# A Helical Minibinder on a DUF1579 Domain, Residue by Residue

## The starting design and how it sits

The target is a DUF1579 domain-containing protein from Polyangiales; the sequence used here may be one domain of a longer chain.

Target sequence: METAPFDATPHHQRLARLVGRWRGVARTFFEPSSAPEVAPWDATIELLLGGRFLRMRYVSRVMGKPIAGELTIAREIGERRWLMSWIDSFHTSPAILASEGARDDEAIRASGTYFAGEGHPRWGWRTEVHDERAPASLRIVMTNISPEGEESAAIEIELEPG

The binder is a 90-residue helical minibinder.

Starting binder sequence: SVIDILIEKAKEVKDEEIRKEVLKYFKSQKKYGLNLSFGPLLHKLKKLVENASDEVVDEKLEKLANYTGDDEEIAKVIIEIVENLAKEKQ

No laboratory binding data stand behind these pages: the structures and the effects of every swap are computed.

In the starting model, binder helices 2 to 5 and the loops between them meet the target. On helix 2, Y25 packs against the target's H120, S28 hydrogen-bonds to the backbone of E118, K31 forms a salt bridge with E118, and Y32 packs on F115 while hydrogen-bonding to E118. In the loop that follows, L34 lies on F115, and N35 packs on F90 and hydrogen-bonds to the backbone of S89 and F90.

Helix 3 brings F38 to F30, P40 to A116 and W123, and H43 to W123 and E148. Its lysines spread out: K44 packs on H120, K46 pairs with E31, and K47 pairs with E148. On helix 4, D58 hydrogen-bonds to S33 and S34, L61 covers F30 and E31, and A65 rests on E37. Beyond it, the backbone of G69 hydrogen-bonds to K65, D71 forms a salt bridge with K65, and I74 packs on M63.

## Helix 3, from F30 to E148

Step 1 combined F38Q + K44L on helix 3. F38 had packed on the target's F30, and K44 on H120. The pair is predicted to weaken binding, so the starting design remained the running best. The variant's model was too uncertain to show new contacts. A likely factor is that glutamine offers F30 a polar group in place of a greasy ring.

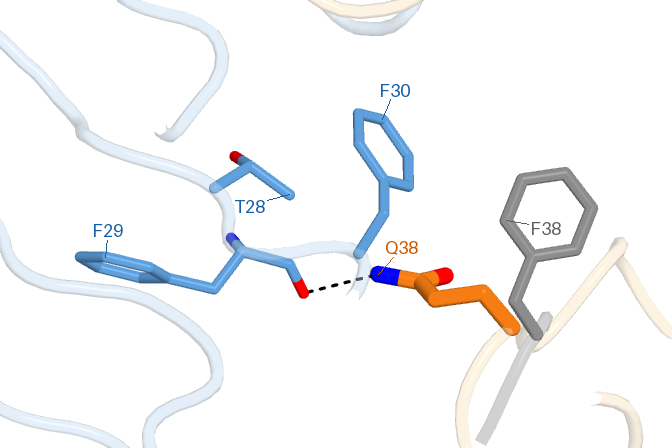
Close-up of F38Q near target residues T28, F29 and F30, with the old side chain in gray, the new one in orange and the target in blue. Dashes in these pictures mark polar contacts in a single prediction; the text counts only contacts that most of the models share.

Step 2 paired G39M + K47Y, also on helix 3. G39 made only slight contact with W123 and N144, while K47 held a salt bridge with E148. Computed binding went down by a large margin, and the swaps were dropped. No reliable placement emerged for either new residue. Tyrosine carries no charge to pair with E148, which may explain part of the loss; the share due to methionine is unknown.

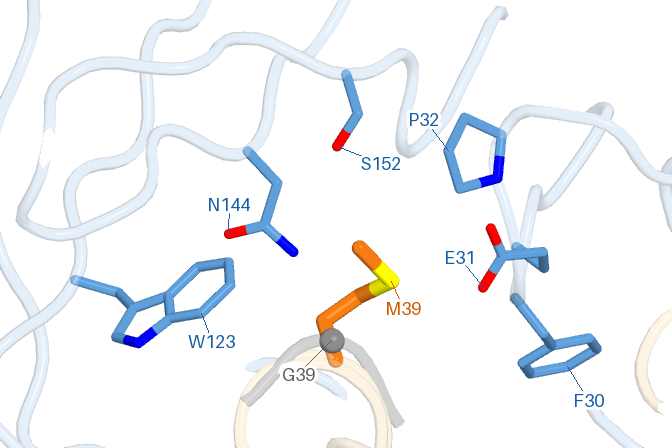
Close-up of G39M with target residues F30, E31, P32, W123, N144 and S152.

Step 3 joined Q29M + L36P + K44R. Q29, on helix 2, grazed A116 and G117; L36, in the loop before helix 3, grazed M63 and F90; K44 packed on H120. The predicted effect was neutral, and the running best stayed as it was. M29 made no lasting contact and P36 kept only a light touch on F90, while R44 still packed on H120 and added a hydrogen bond to it. Y32 also came to pack on E118. Arginine keeps lysine's positive charge, so the swap at 44 was probably a mild one.

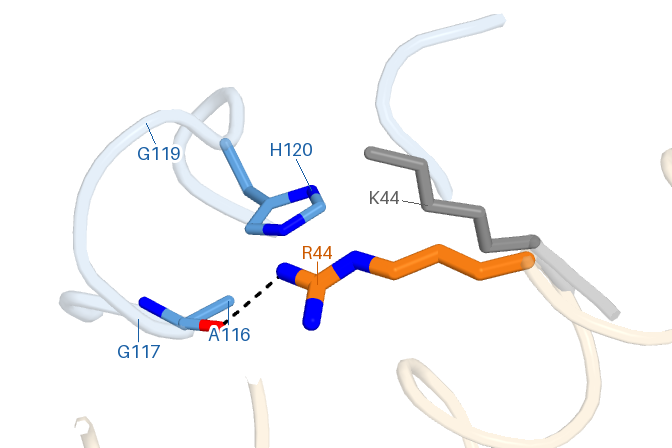
Close-up of K44R with target residues A116, G117, G119 and H120.

## The loop at 33 and the face of helix 4

Step 4 tested G33F + L61N. G33, in the loop after helix 2, lightly touched S93 and P94; L61, on helix 4, packed on F30 and E31. Together they are predicted to weaken binding, and neither was kept. The model gave no dependable view of the new side chains. Asparagine is polar and smaller than leucine, so it probably covers F30 less well, though the bulky F33 may also have contributed.

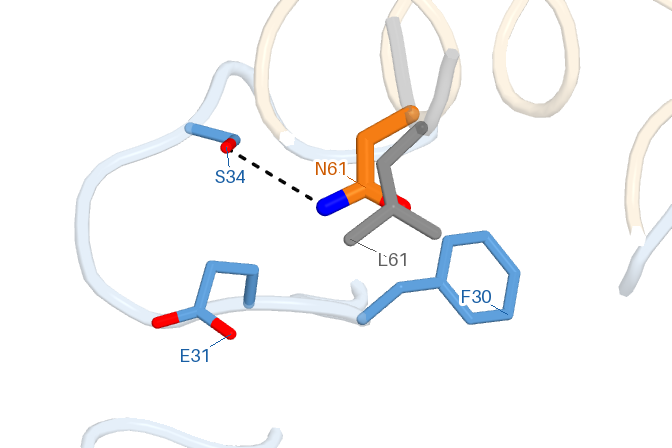
Close-up of L61N with target residues F30, E31 and S34.

Step 5 made A65I + Y67S. A65, on helix 4, packed on E37, and Y67, in the next loop, brushed M63 and G64. This pair is predicted to strengthen binding, and it was carried forward as the running best. I65 reached A35 and P36 as well as E37, while S67 kept the same faint contacts as the tyrosine. Y32 now packed on E118 and L64 on M63. The larger hydrophobic side chain at 65 is the likeliest source of the gain, although the two swaps were not separated.

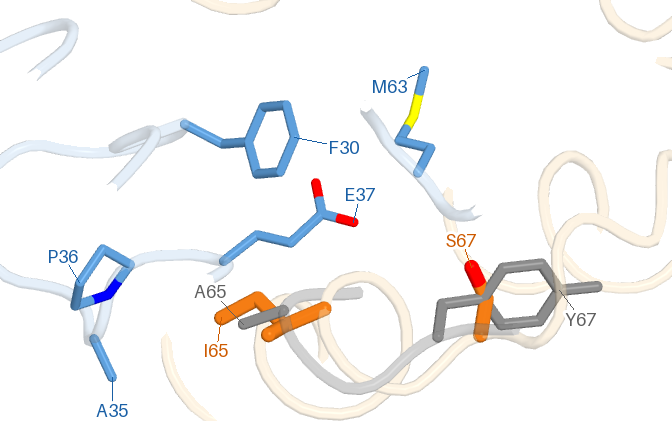
Close-up of A65I and Y67S with target residues F30, A35, P36, E37 and M63.

Step 6 introduced Q29M + D54N. Q29 again only skimmed A116 and G117, while D54, on helix 4, placed its negative charge close to the target's E31. Computed binding went up, and both swaps joined the running best. M29 found no stable partner; N54 lightly touched S33. Removing the repulsion between two acids is a plausible reason, since asparagine is neutral.

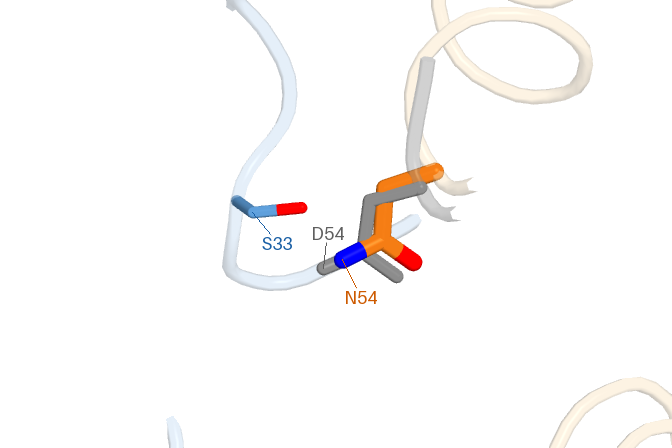
Close-up of D54N with target residue S33.

## Loop, helix 3 and helix 4 together

Step 7 brought in G33Y + F38D. G33 touched S93 and P94 lightly, and F38 packed on F30. The predicted effect was strongly negative, so the running best was unchanged. Contacts could not be read with any trust. A charged aspartate is a poor match for the hydrophobic F30, which may account for some of the drop, with the bulk of Y33 a second suspect.

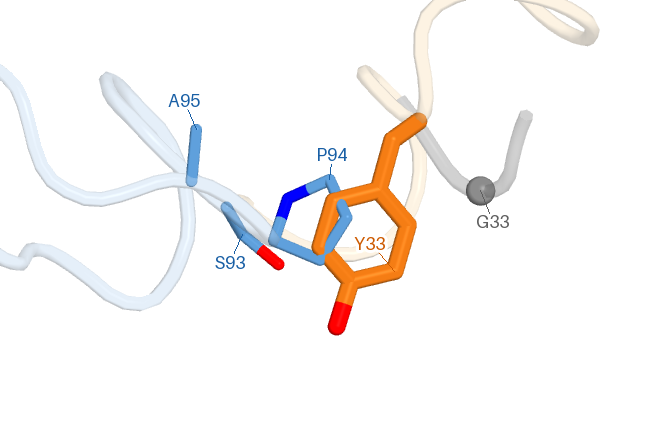
Close-up of G33Y, laid onto the earlier design's pose, with target residues S93, P94 and A95.

Step 8 spanned three elements with L34V + N54P + D71E. L34 packed on F115, N54 touched S33 lightly, and D71, on helix 5, held a salt bridge with K65. The trio is predicted to weaken binding greatly, and it was set aside. Its modelled pose was not trustworthy. Proline tends to disrupt helices, making N54P one plausible cause, but nothing here isolates it.

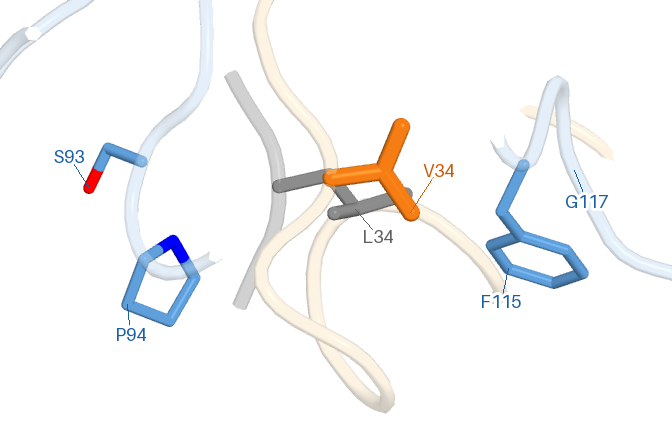
Close-up of L34V with target residues S93, P94, F115 and G117.

Step 9 changed L42N + L64M. L42, on helix 3, lightly touched F30 and E31; L64, on helix 4, packed on F30 and M63. Computed binding went down sharply, and the earlier leucines stayed. The prediction did not settle on a clear interface. Asparagine's polarity suits the neighborhood of F30 poorly, a likely contributor, whereas methionine is still hydrophobic and its part is harder to judge.

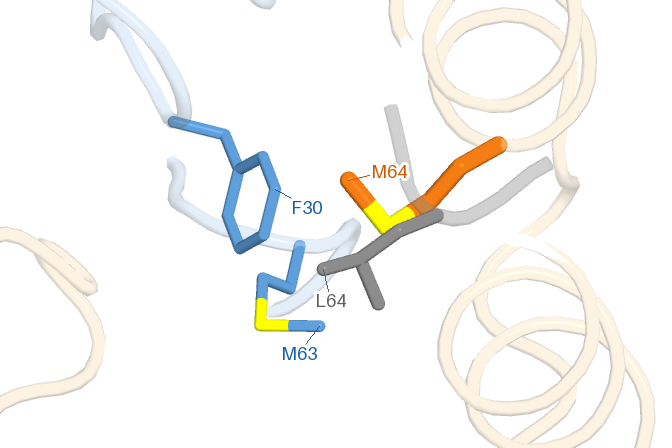
Close-up of L64M with target residues F30 and M63.

## From the 35–36 loop to W123

Step 10 set N35E + P40L. N35 packed on F90 and hydrogen-bonded to the backbone of S89 and F90, while P40, at the start of helix 3, packed on A116 and W123. The predicted effect was negative, and the running best held. L40 added contact with Y114, and K44 gained a hydrogen bond to H120, yet E35 kept only its packing on F90. Y25 also lost H120, and H43 lost its hydrogen bond to E148. The missing polar contacts probably outweighed the extra greasy one.

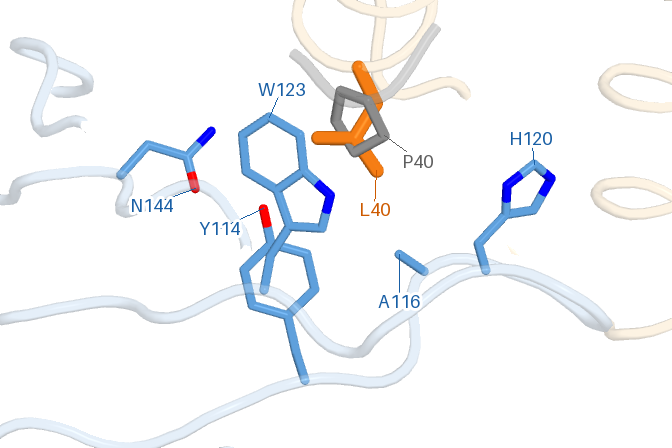
Close-up of P40L with target residues Y114, A116, H120, W123 and N144.

Step 11 combined L36P + V57I + I79M. L36 lightly touched F90; V57, on helix 4, and I79, on helix 5, had no steady target contact. The set is predicted to strengthen binding, and all three swaps were carried forward. P36 brushed M63 and F90, I57 grazed E31, and M79 remained without a partner. D58 gained a hydrogen bond to S33, and L61 packed on F30. These are modest changes, and they do not show which swap mattered.

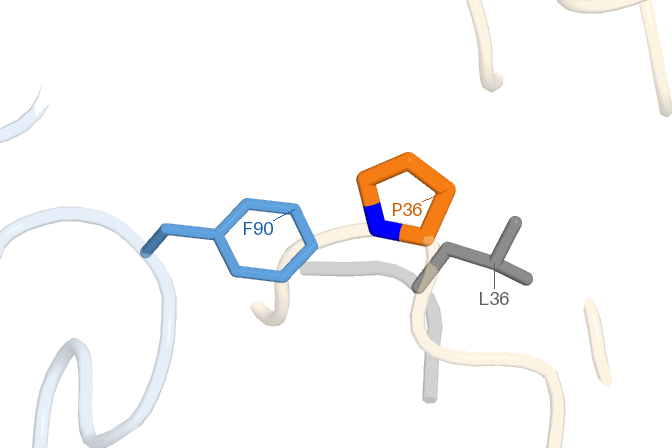
Close-up of L36P with target residue F90.

## Around F115, E118 and H120

Step 12 assembled Y32F + L34N + K47R. Y32 packed on F115 and E118 and hydrogen-bonded to E118; L34 packed on F115; K47 paired with E148. Binding is predicted to be weaker, and none of the three was retained. F32 kept the packing but not the hydrogen bond. N34 exchanged its packing on F115 for a hydrogen bond to the backbone of S93, and R47 preserved the salt bridge. Y25 also lost H120. Phenylalanine lacks tyrosine's hydroxyl, a likely part of the cost alongside the leucine's lost packing.

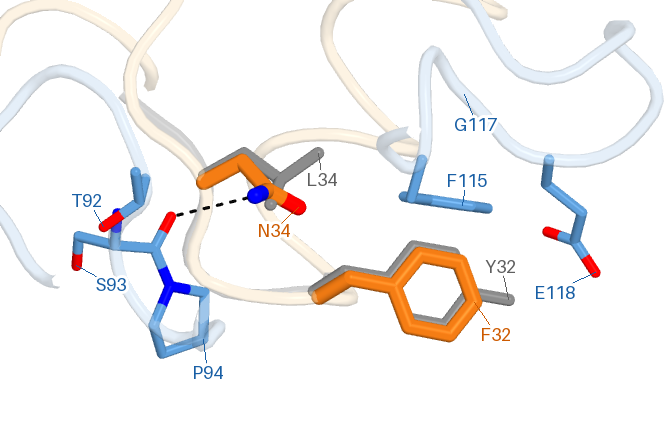
Close-up of Y32F and L34N with target residues T92, S93, P94, F115, G117 and E118.

Step 13 tried Y25S + F38L. Y25 packed on H120, and F38 packed on F30 and M63. The predicted effect was positive, and the pair entered the running best. S25 hydrogen-bonded to H120, P40 came to pack on H120, and L38 touched F30 and M63 only lightly. Leucine at least keeps position 38 hydrophobic, but the contacts do not fully explain the gain.

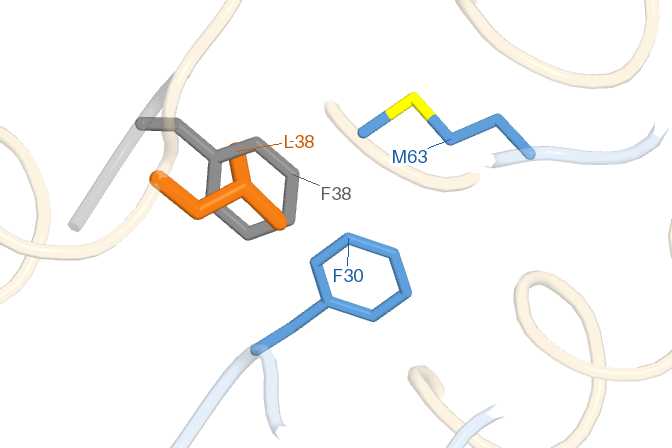
Close-up of F38L with target residues F30 and M63.

## The K65 and M63 corner

Step 14 replaced three residues at once: G69I + D71Q + I74M. The backbone of G69 hydrogen-bonded to K65, D71 formed a salt bridge with the same lysine, and I74 packed on M63. Computed binding fell steeply, and the original residues stayed. The new arrangement could not be modelled with confidence. Glutamine has no charge to pair with K65, so a lost salt bridge is one probable factor among three.

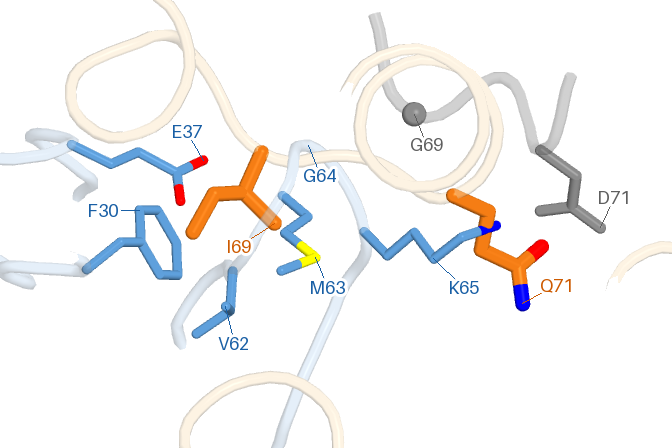
Close-up of G69I and D71Q, laid onto the earlier design's pose, with target residues F30, E37, V62, M63, G64 and K65.

Step 15 paired Y32N + S67T. Y32 packed on F115 and E118 and hydrogen-bonded to E118, while S67 brushed M63 and G64. The two are predicted to weaken binding, and they were not adopted. N32 kept the hydrogen bond and the packing on F115 but lost its packing on E118; T67 packed on M63. Asparagine has no aromatic ring, so lost surface at 32 is the likely cost.

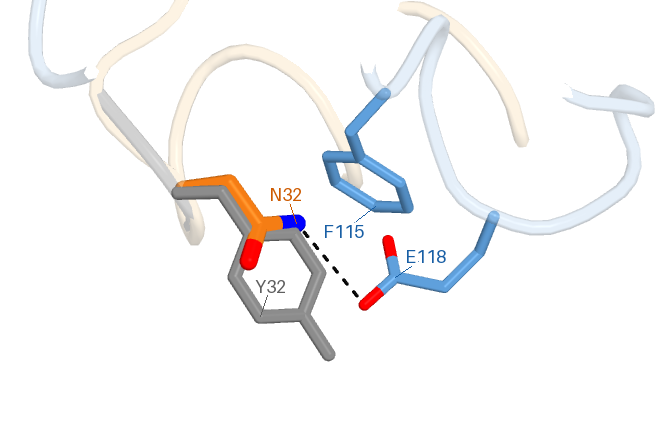
Close-up of Y32N with target residues F115 and E118.

The overall best is therefore the design reached at step 13, predicted to bind far more strongly than the starting one. It carries Y25S, Q29M, L36P, F38L, D54N, V57I, A65I, Y67S and I79M.

Final binder sequence: SVIDILIEKAKEVKDEEIRKEVLKSFKSMKKYGLNPSLGPLLHKLKKLVENASNEVIDEKLEKLINSTGDDEEIAKVIMEIVENLAKEKQ

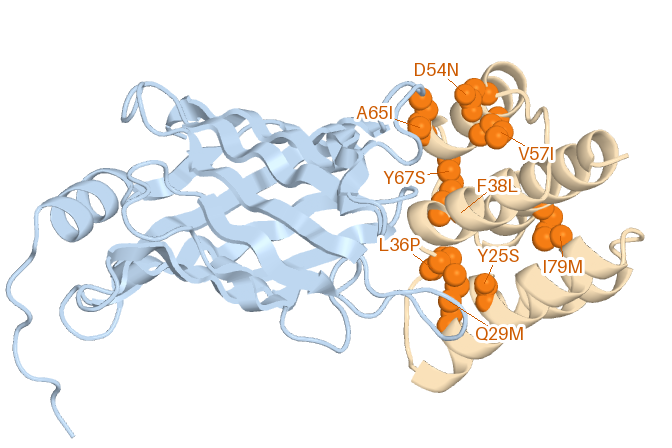
The whole final complex, with the target in pale blue, the binder in pale orange and the side chains that differ from the start as orange spheres.

## What this target wants from a binder

Around the target's F30 and M63, the predictions favor hydrophobic side chains at binder positions 38, 42, 61 and 64. Polar swaps at 38, 42 and 61 all fell in weakened combinations, and so did methionine at 64. Isoleucine at 65 suits the neighboring stretch from A35 to E37.

The target's acids favor positive partners: K31 for E118, K46 for E31 and K47 for E148, though K31 and K46 were never varied. An acid at 54, close to E31, is best avoided, and asparagine served better there in the model. K65 calls for the opposite charge, which D71 supplies; even glutamate there came only in a weakened set, so its own effect is open.

At F115 and E118, tyrosine at 32 is favored because it offers both an aromatic ring and a hydroxyl; phenylalanine and asparagine each gave up one of these. Leucine at 34 and asparagine at 35 look worth keeping, the latter for its hydrogen bonds to the backbone of S89 and F90. Serine at 25 can serve H120.

Large aromatics at 33, methionine at 39 and proline at 54 are best avoided, with some doubt, since each was tested only alongside other swaps.